# Designing a minibinder against a DUF2442 domain-containing protein

The surface this binder covers is a largely helical stretch of the target, together with nearby pieces of strand and loop. Its chemistry is mixed, with small polar side chains, a few aliphatic ones and charges of both signs. The target is a DUF2442 domain-containing protein from the Terrabacteria group, and the sequence used here may be just one domain of it.

Target sequence: MIPKLFQVKPLEGYRLLLEYSNGEKRILDTSYWLEKPMYQELKNVTLFNTVKISGITVMWVNGQDIAPDDLYEYSLPVAVSVII

The starting design is a helical minibinder of 94 residues: GPKSDELERRLRELGLEPKKNAPNGEELQKKLFLVARILYYIAQPGFDRETVEKVLAGARTELENLSDEELAAFPNGEAIKEALLEKIDEVEAQ

Structure prediction before any mutation:
Amino acid sequence: MIPKLFQVKPLEGYRLLLEYSNGEKRILDTSYWLEKPMYQELKNVTLFNTVKISGITVMWVNGQDIAPDDLYEYSLPVAVSVII
Amino acid sequence: GPKSDELERRLRELGLEPKKNAPNGEELQKKLFLVARILYYIAQPGFDRETVEKVLAGARTELENLSDEELAAFPNGEAIKEALLEKIDEVEAQ
């Protein structure tokens, strides 16, 4: 069961810091989505920085989101992200 | 959404439609539409002040980086730019 996401912060390089209710902190590199035509607007840094919690996931002000399972599955624990 | 689509329609009517044969007109139009959409939504309640300030600073930088030649792709480009900068000031003050 995926824990509840409660905070998101945009980081440099189109990454997201994700904080979960069970204490996990994870970093998502959004490059996978930015390669897709429908997500190309997120390459605008000003738009990227509008990310906020929306329900159990994140949303940008243009209405785009990422599936909550993908946020968890494709992110890495912060400790792992520092090593790599 | 429907309100952001109406904003784009109104901006086209005010002159944010590229002149015929403007070399980068469509790309610049998309950029300016995006700025307008961002400003429309960031003005809504629910964003913390730090986020609003960061987004407004980014939007201002994008607008101020437009050259006179780029804005000349549009009949009222400079006026639209100034209107968007005024909106930034308005949101910043709330």

None of these binders has been made or tested, so every structure and every effect on binding is a prediction. Each round applies one or more mutations to the running best, and they carry forward only if the variant comes out ahead. At first the running best is the starting design, which has no well-defined position on the target.

Round 1. The first mutation is valine 55 to alanine, in the binder's third helix. With the starting design not reliably placed, Val55 has no contacts to describe. The change is computed to be unfavorable, and valine stays. The alanine variant has no settled position either, so contacts cannot explain the difference.

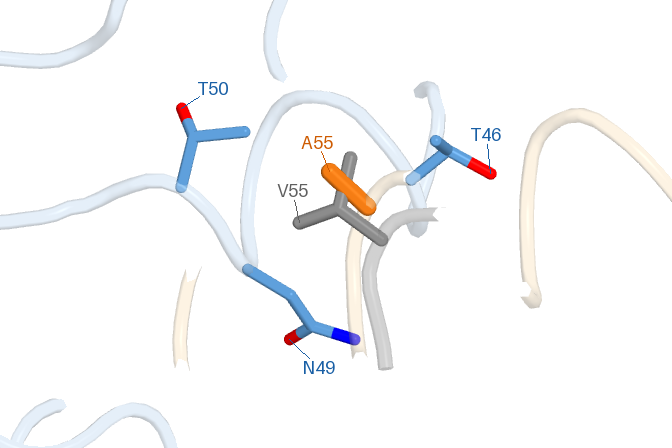
Binder valine 55 to alanine, with the old side chain in gray, the new one in orange, and target residues Thr46, Asn49 and Thr50 in blue. These views use one predicted model apiece and draw its polar contacts as dashes; the description keeps to bonds found in a majority of the models.

Round 2. In the binder's second helix, tyrosine 41 to arginine replaces an aromatic ring that has no assignable partner with a long, positively charged side chain. This is computed to be strongly favorable, and the variant becomes the running best. The binder now takes a definite position, with Arg41 lying against target Val61. Arginine's flexible hydrocarbon stem may fit against the valine more easily than a rigid ring does, while its charged tip can stay near water or polar groups.

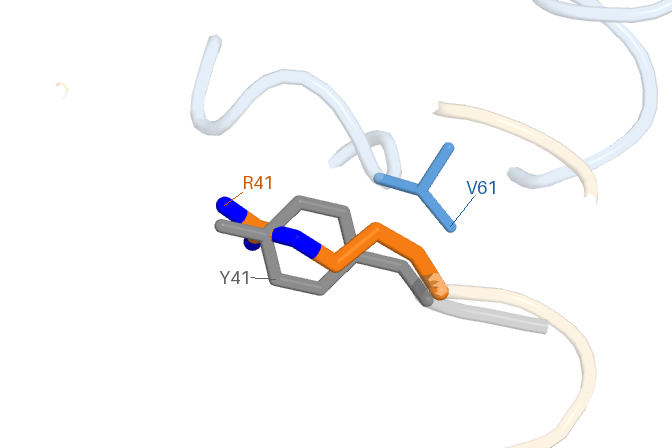
Binder tyrosine 41 to arginine, beside target Val61.

Round 3. Binder Val55 now rests against Asn49 and Thr50 in the target's helical stretch. Mutating valine 55 to isoleucine adds one carbon and keeps the branched, hydrophobic character. The result is computed to be very unfavorable, and the binder is no longer reliably placed. The space next to these two residues may be too tight for anything larger than valine. Since alanine also did worse, though in the starting design, simply being small is apparently not enough.

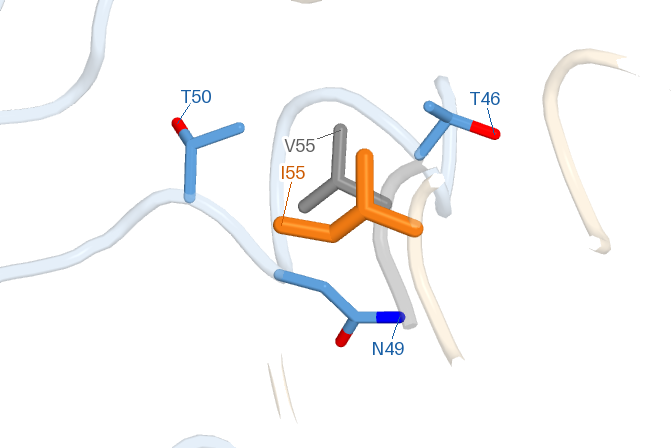
Binder valine 55 to isoleucine, with target Thr46, Asn49 and Thr50.

Round 4. Arginine 10 to lysine exchanges one positive side chain for another in the binder's first helix, where Arg10 has no consistent contact with the target. The swap is computed to be about neutral, and the running best keeps its arginine. Lys10 finds no lasting partner either, as one might expect of a conservative change away from the interface.

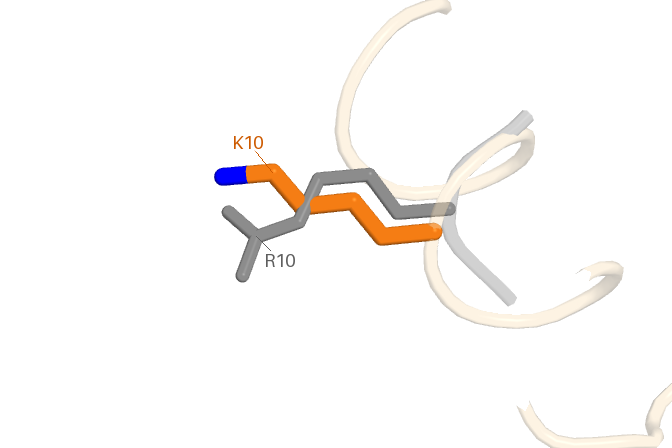
Binder arginine 10 to lysine, with no target residue near enough to draw.

Round 5. Three mutations arrive together: leucine 34 to serine, isoleucine 38 to threonine and glycine 58 to serine. From the binder's second helix, Leu34 leans on target Asn44, and Ile38 on target Thr46 and Leu47, while Gly58 in the third helix just grazes Thr46. The combination is computed to be strongly unfavorable and leaves no clear binding arrangement. A plausible cause is the loss of hydrophobic packing when positions 34 and 38 become smaller and more polar, although this round cannot separate the three changes.

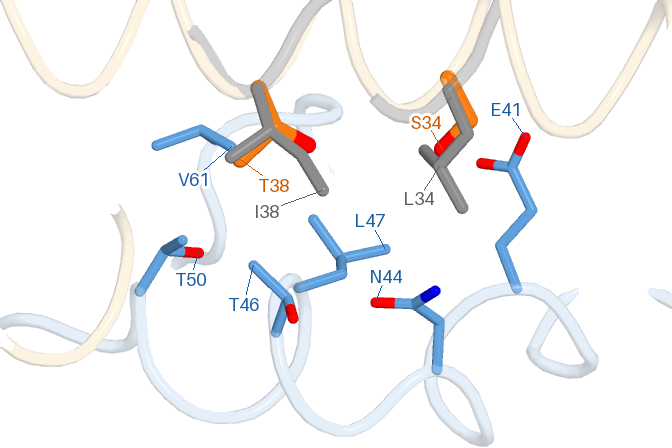
Binder isoleucine 38 to threonine and leucine 34 to serine, overlaid on the earlier design's pose, with target Glu41, Asn44, Thr46, Leu47, Thr50 and Val61.

Round 6. This round combines arginine 37 to asparagine, arginine 41 to glutamate and glycine 58 to proline. Binder Arg37 forms a salt bridge with target Glu41, binder Arg41 lies against target Val61, and Gly58 skims target Thr46. Together the mutations are computed to be highly unfavorable, and the complex loses its defined shape. Each is suspect. Asparagine cannot form the salt bridge, glutamate reverses the charge introduced in round 2, and proline tends to distort a helix because it lacks a backbone amide hydrogen.

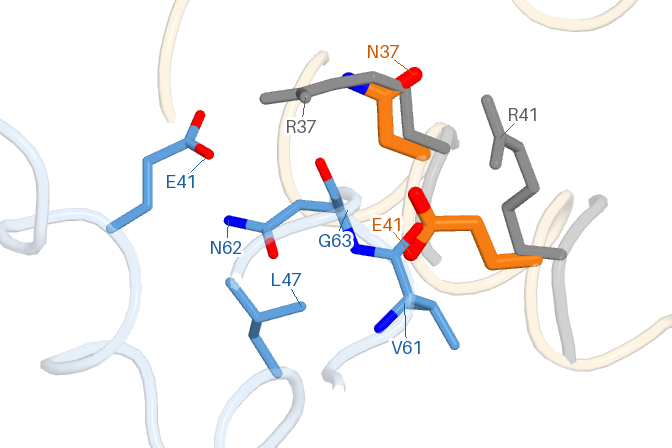
Binder arginine 41 to glutamate and arginine 37 to asparagine, overlaid on the earlier design's pose, with target Glu41, Leu47, Val61, Asn62 and Gly63.

Round 7. Alanine 59 to asparagine puts a larger, polar side chain in the binder's third helix, where Ala59 makes only glancing contact with target Thr46. By a wide margin, the mutation is computed to be unfavorable. Asn59 has no regular partner, and the whole binder shifts. Its Ile38 reaches target Val61 and its Arg41 reaches target Asn62 and Gly63, but Leu34 leaves target Asn44, Ile38 leaves Thr46, and Lys54 leaves Asn49. Asparagine may not fit where the methyl group sat, and the new contacts do not seem to repay those lost around the helical stretch.

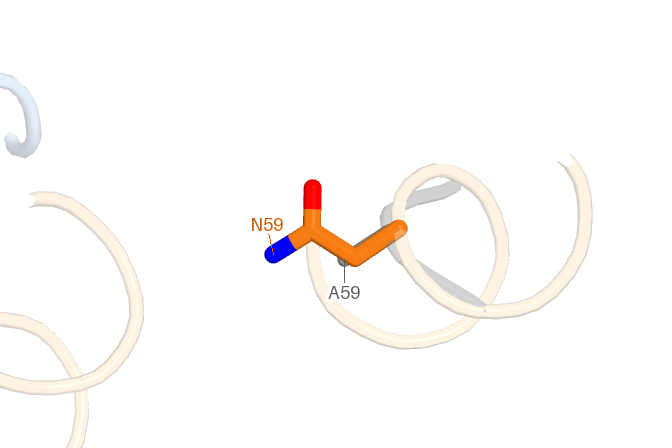
Binder alanine 59 to asparagine, with the old binder overlaid on the new pose and no target residue near enough to draw.

Round 8. Further along the third helix, binder Glu62 hydrogen-bonds to target Asn44 and Thr46. The mutation is glutamate 62 to threonine. It is computed to be very unfavorable, with no dependable placement for the variant. Threonine can form hydrogen bonds too, but it is probably too short to reach these partners, and one hydroxyl is a poor substitute for a carboxylate. Because the change comes alone, it points directly to the value of glutamate here.

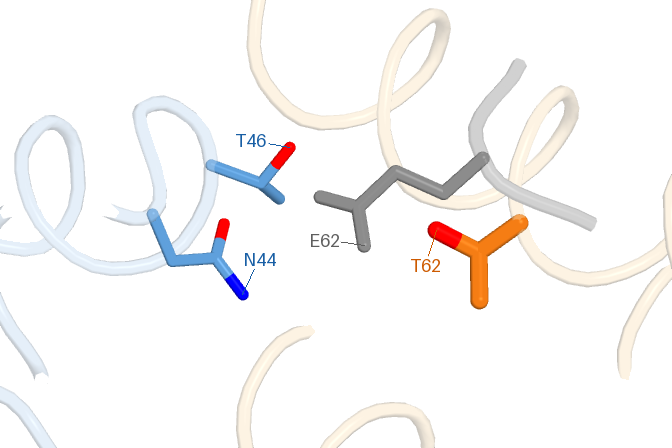
Binder glutamate 62 to threonine, with target Asn44 and Thr46.

Round 9. The mutations are proline 45 to tyrosine, threonine 51 to arginine and lysine 54 to histidine. Pro45, in a binder loop, brushes target Lys52. In the third helix, Thr51 lightly touches target Asn49, and Lys54 rests against the same residue. This set is computed to be strongly unfavorable, and the binder's position becomes uncertain. Larger side chains at 45 and 51 could crowd the interface, the loop may need proline's stiffness, or histidine may lack the reach of lysine.

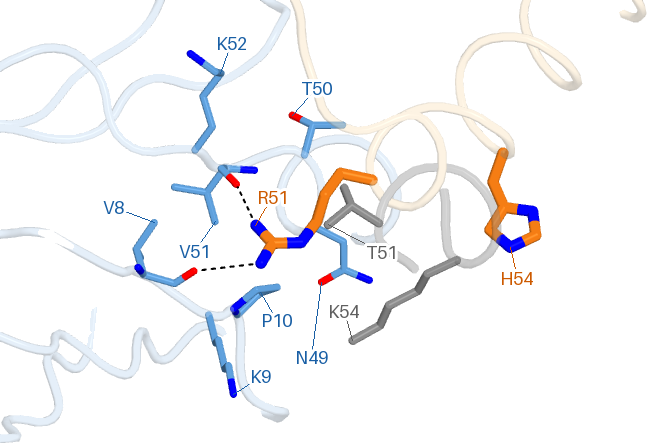
Binder threonine 51 to arginine and lysine 54 to histidine, with target residues including Lys9, Pro10, Asn49, Thr50 and Lys52.

Round 10. Alanine 59 to glycine removes the methyl group from a binder residue at the fringe of target Thr46. The effect is computed to be unfavorable, though less so than with asparagine. Gly59 keeps the same faint contact, so the interface offers no obvious explanation. Alanine supports a helix better than either glycine or asparagine, which could contribute to both results.

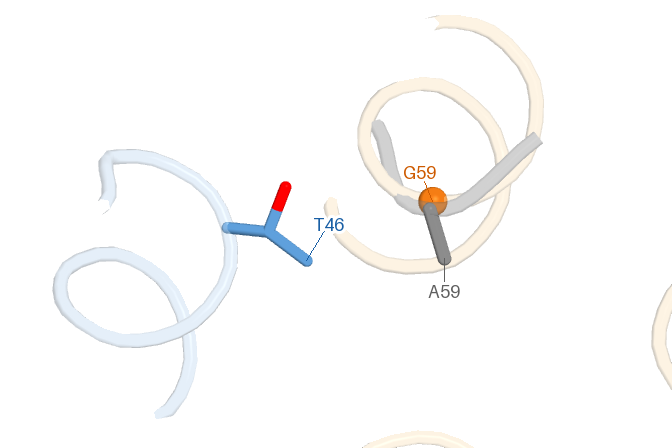
Binder alanine 59 to glycine, next to target Thr46.

Round 11. Phe47, in the loop between the binder's second and third helices, sits against target Lys52 and Val61. Changing phenylalanine 47 to arginine is computed to be highly unfavorable, and no convincing docked arrangement remains. The ring probably suits the nonpolar surface formed by the valine and the lysine's stem, whereas arginine brings a positive charge close to another. Thus two binder positions that both touch Val61, 41 and 47, respond very differently to arginine.

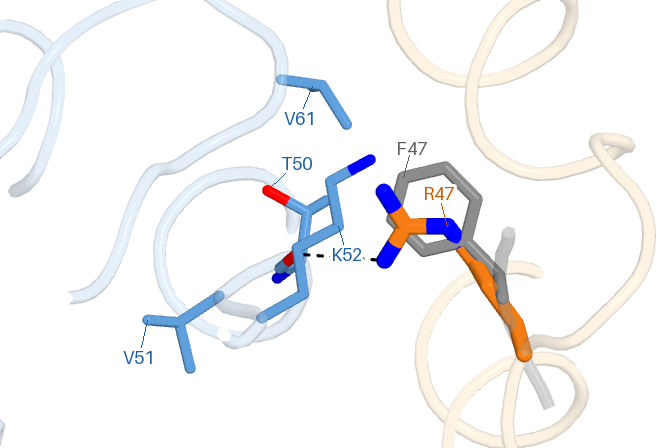
Binder phenylalanine 47 to arginine, with target Thr50, Val51, Lys52 and Val61.

Round 12. Next come arginine 37 to tyrosine, isoleucine 38 to methionine and glutamate 62 to leucine. In that order, the old residues supply the salt bridge to target Glu41, the packing against Thr46 and Leu47, and the hydrogen bonds to Asn44 and Thr46. The trio is computed to be very unfavorable, and the variant fails to settle on the target. Tyrosine has no positive charge and leucine's side chain cannot hydrogen-bond, so lost polar pairings are a likely cause. Methionine's own effect is unknown.

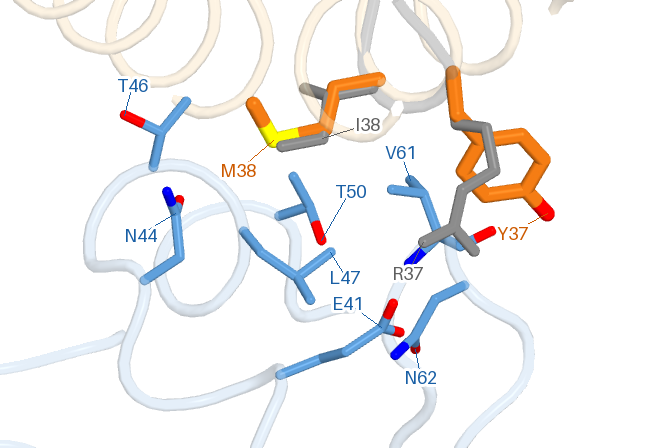
Binder isoleucine 38 to methionine and arginine 37 to tyrosine, overlaid on the earlier design's pose, with target residues including Glu41, Asn44, Thr46 and Leu47.

Round 13. Leucine 34 to asparagine and isoleucine 38 to aspartate are joined by lysine 54 to tyrosine. Binder Leu34 contacts target Asn44, Ile38 covers Thr46 and Leu47, and Lys54 lies along Asn49. The outcome is computed to be strongly unfavorable, with no reliable placement. As in round 5, two aliphatic residues turn polar, and burying aspartate's charge against a leucine would be especially costly. The bulky ring at 54 may also play a part.

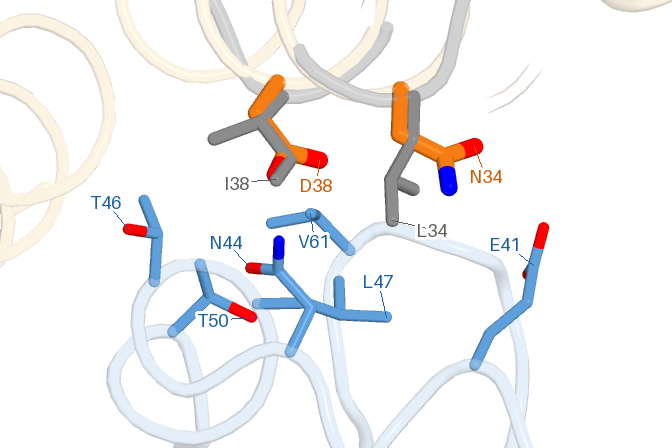
Binder isoleucine 38 to aspartate and leucine 34 to asparagine, overlaid on the earlier design's pose, with target Glu41, Asn44, Thr46, Leu47, Thr50 and Val61.

Round 14. All three mutations fall in the binder's third helix: glycine 58 to alanine, alanine 59 to lysine and glutamate 62 to asparagine. Gly58 and Ala59 only graze target Thr46, while Glu62 hydrogen-bonds to it and to Asn44. These changes are computed to be very unfavorable, and the binder loses its defined position. Enlarging residue 59 and shortening residue 62 each did badly alone, with other substitutions, so either could be responsible here.

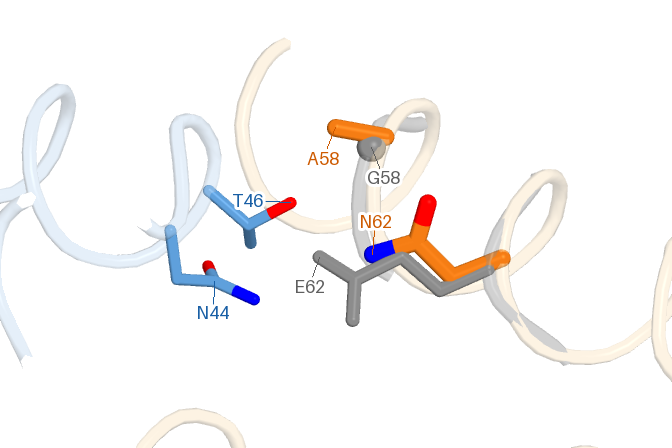
Binder glutamate 62 to asparagine and glycine 58 to alanine, overlaid on the earlier design's pose, with target Asn44 and Thr46.

Round 15. This round combines arginine 10 to lysine, lysine 54 to arginine and glycine 58 to serine. Binder Arg10 has no regular target partner, Lys54 rests on target Asn49, and Gly58 skims target Thr46. The set is computed to be favorable, and all three join Arg41 in the running best. Lys10 still makes no lasting contact, but Arg54 reaches target Pro10 as well as Asn49. Ser58 sits against Thr46, makes a backbone hydrogen bond to it and also hydrogen-bonds to Asn49, while binder Ala59 gains a backbone hydrogen bond to Thr46. Since Lys10 alone was neutral, the gain probably comes from position 54, position 58 or both. Ser58 was also present in round 5, which strengthens the suspicion that the trouble there lay at 34 or 38.

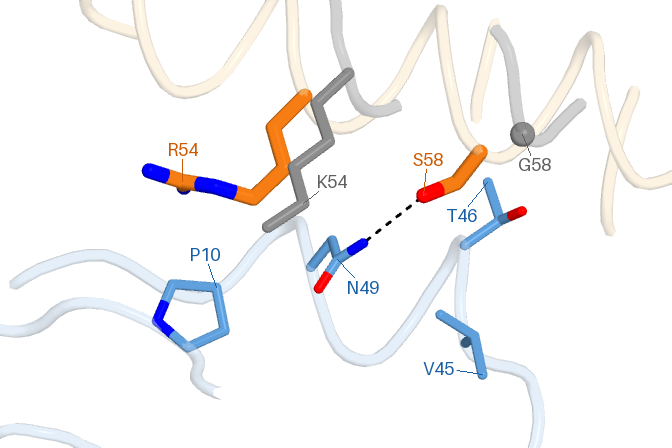
Binder lysine 54 to arginine and glycine 58 to serine, with target Pro10, Val45, Thr46 and Asn49.

Round 16. The mutations are leucine 34 to phenylalanine, phenylalanine 47 to aspartate and glutamate 50 to aspartate. In the running best, Leu34 touches target Glu41 and Asn44, Phe47 lies against target Lys52 and Val61, and Glu50 in the third helix forms a salt bridge with target Lys9. The combination is computed to be highly unfavorable and leaves the binder without a clear position. Losing the ring at 47 would fit with round 11, but a bulkier residue at 34 or a shorter reach toward Lys9 could also matter.

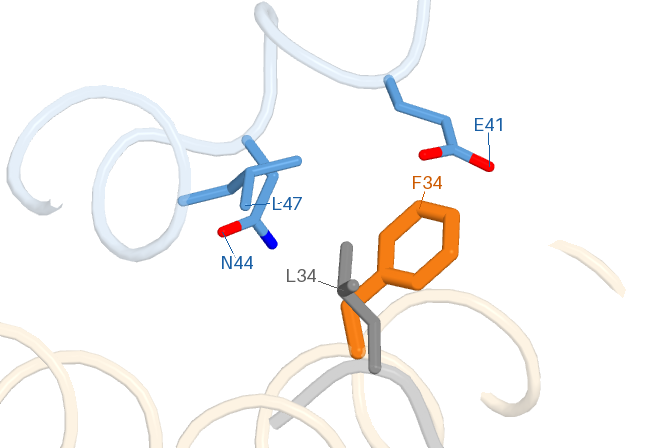
Binder leucine 34 to phenylalanine, with target Glu41, Asn44 and Leu47.

Round 17. Asparagine 24 to glycine alters the loop between the binder's first and second helices, where Asn24 has no consistent contact with the target. This mutation is computed to be favorable and is carried forward. Gly24 has no target partner either, so contacts do not account for the gain. Glycine allows backbone angles that are difficult for other residues, and it may ease the turn between the helices.

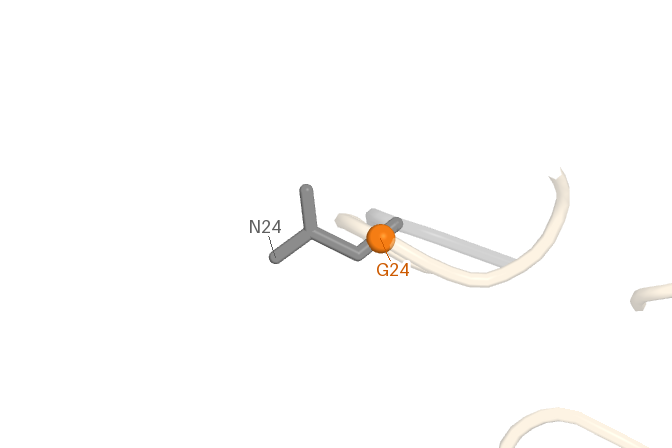
Binder asparagine 24 to glycine, with no target residue near enough to draw.

The best design overall is the one from round 17: GPKSDELERKLRELGLEPKKNAPGGEELQKKLFLVARILYRIAQPGFDRETVERVLASARTELENLSDEELAAFPNGEAIKEALLEKIDEVEAQ

It carries five mutations: arginine 10 to lysine, asparagine 24 to glycine, tyrosine 41 to arginine, lysine 54 to arginine and glycine 58 to serine. Together they are computed to be strongly favorable relative to the start, and the interface is predicted with confidence.

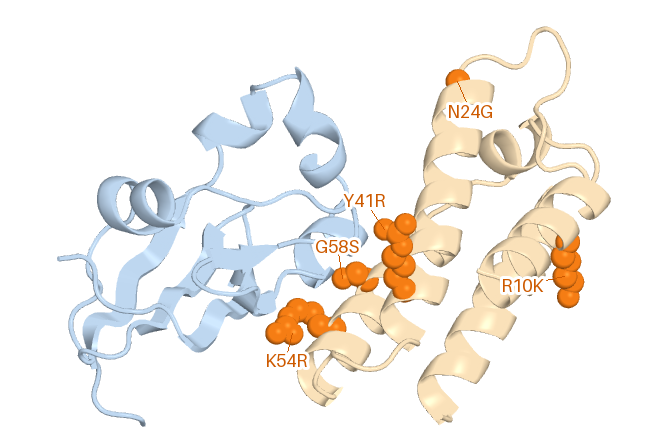
The whole final complex, with the target in pale blue, the binder in pale orange and the side chains that differ from the start as orange spheres.

So what does this target want from a binder? The predictions favor two helices and their connecting loop, laid across the region around target Thr46 and Asn49. On the binder's second helix, they favor arginine at 41, the largest gain from a single mutation, which in the final model lies against target Val61 and hydrogen-bonds to its backbone. Aliphatic side chains at 34 and 38 cover target Glu41, Asn44, Thr46 and Leu47, and a positive charge at 37 pairs with Glu41, though these three positions were only ever changed in combinations. In the loop, the predictions favor an aromatic ring at 47 against target Lys52 and Val61, beside a backbone hydrogen bond from binder Gly46 to Lys52.

On the third helix, single mutations support valine at 55, alanine at 59 and glutamate at 62, whose carboxylate can reach target Asn44 and Thr46. A long, positive side chain at 54 and a small hydroxyl-bearing one at 58 are favored together around target Asn49, while glutamate at 50 pairs with target Lys9. The predictions argue against polar or charged replacements at 34, 38 and 47, against giving up the salt bridges or the hydrogen bonds of Glu62, and against changing the size of residues 55 and 59, where even one carbon makes a difference.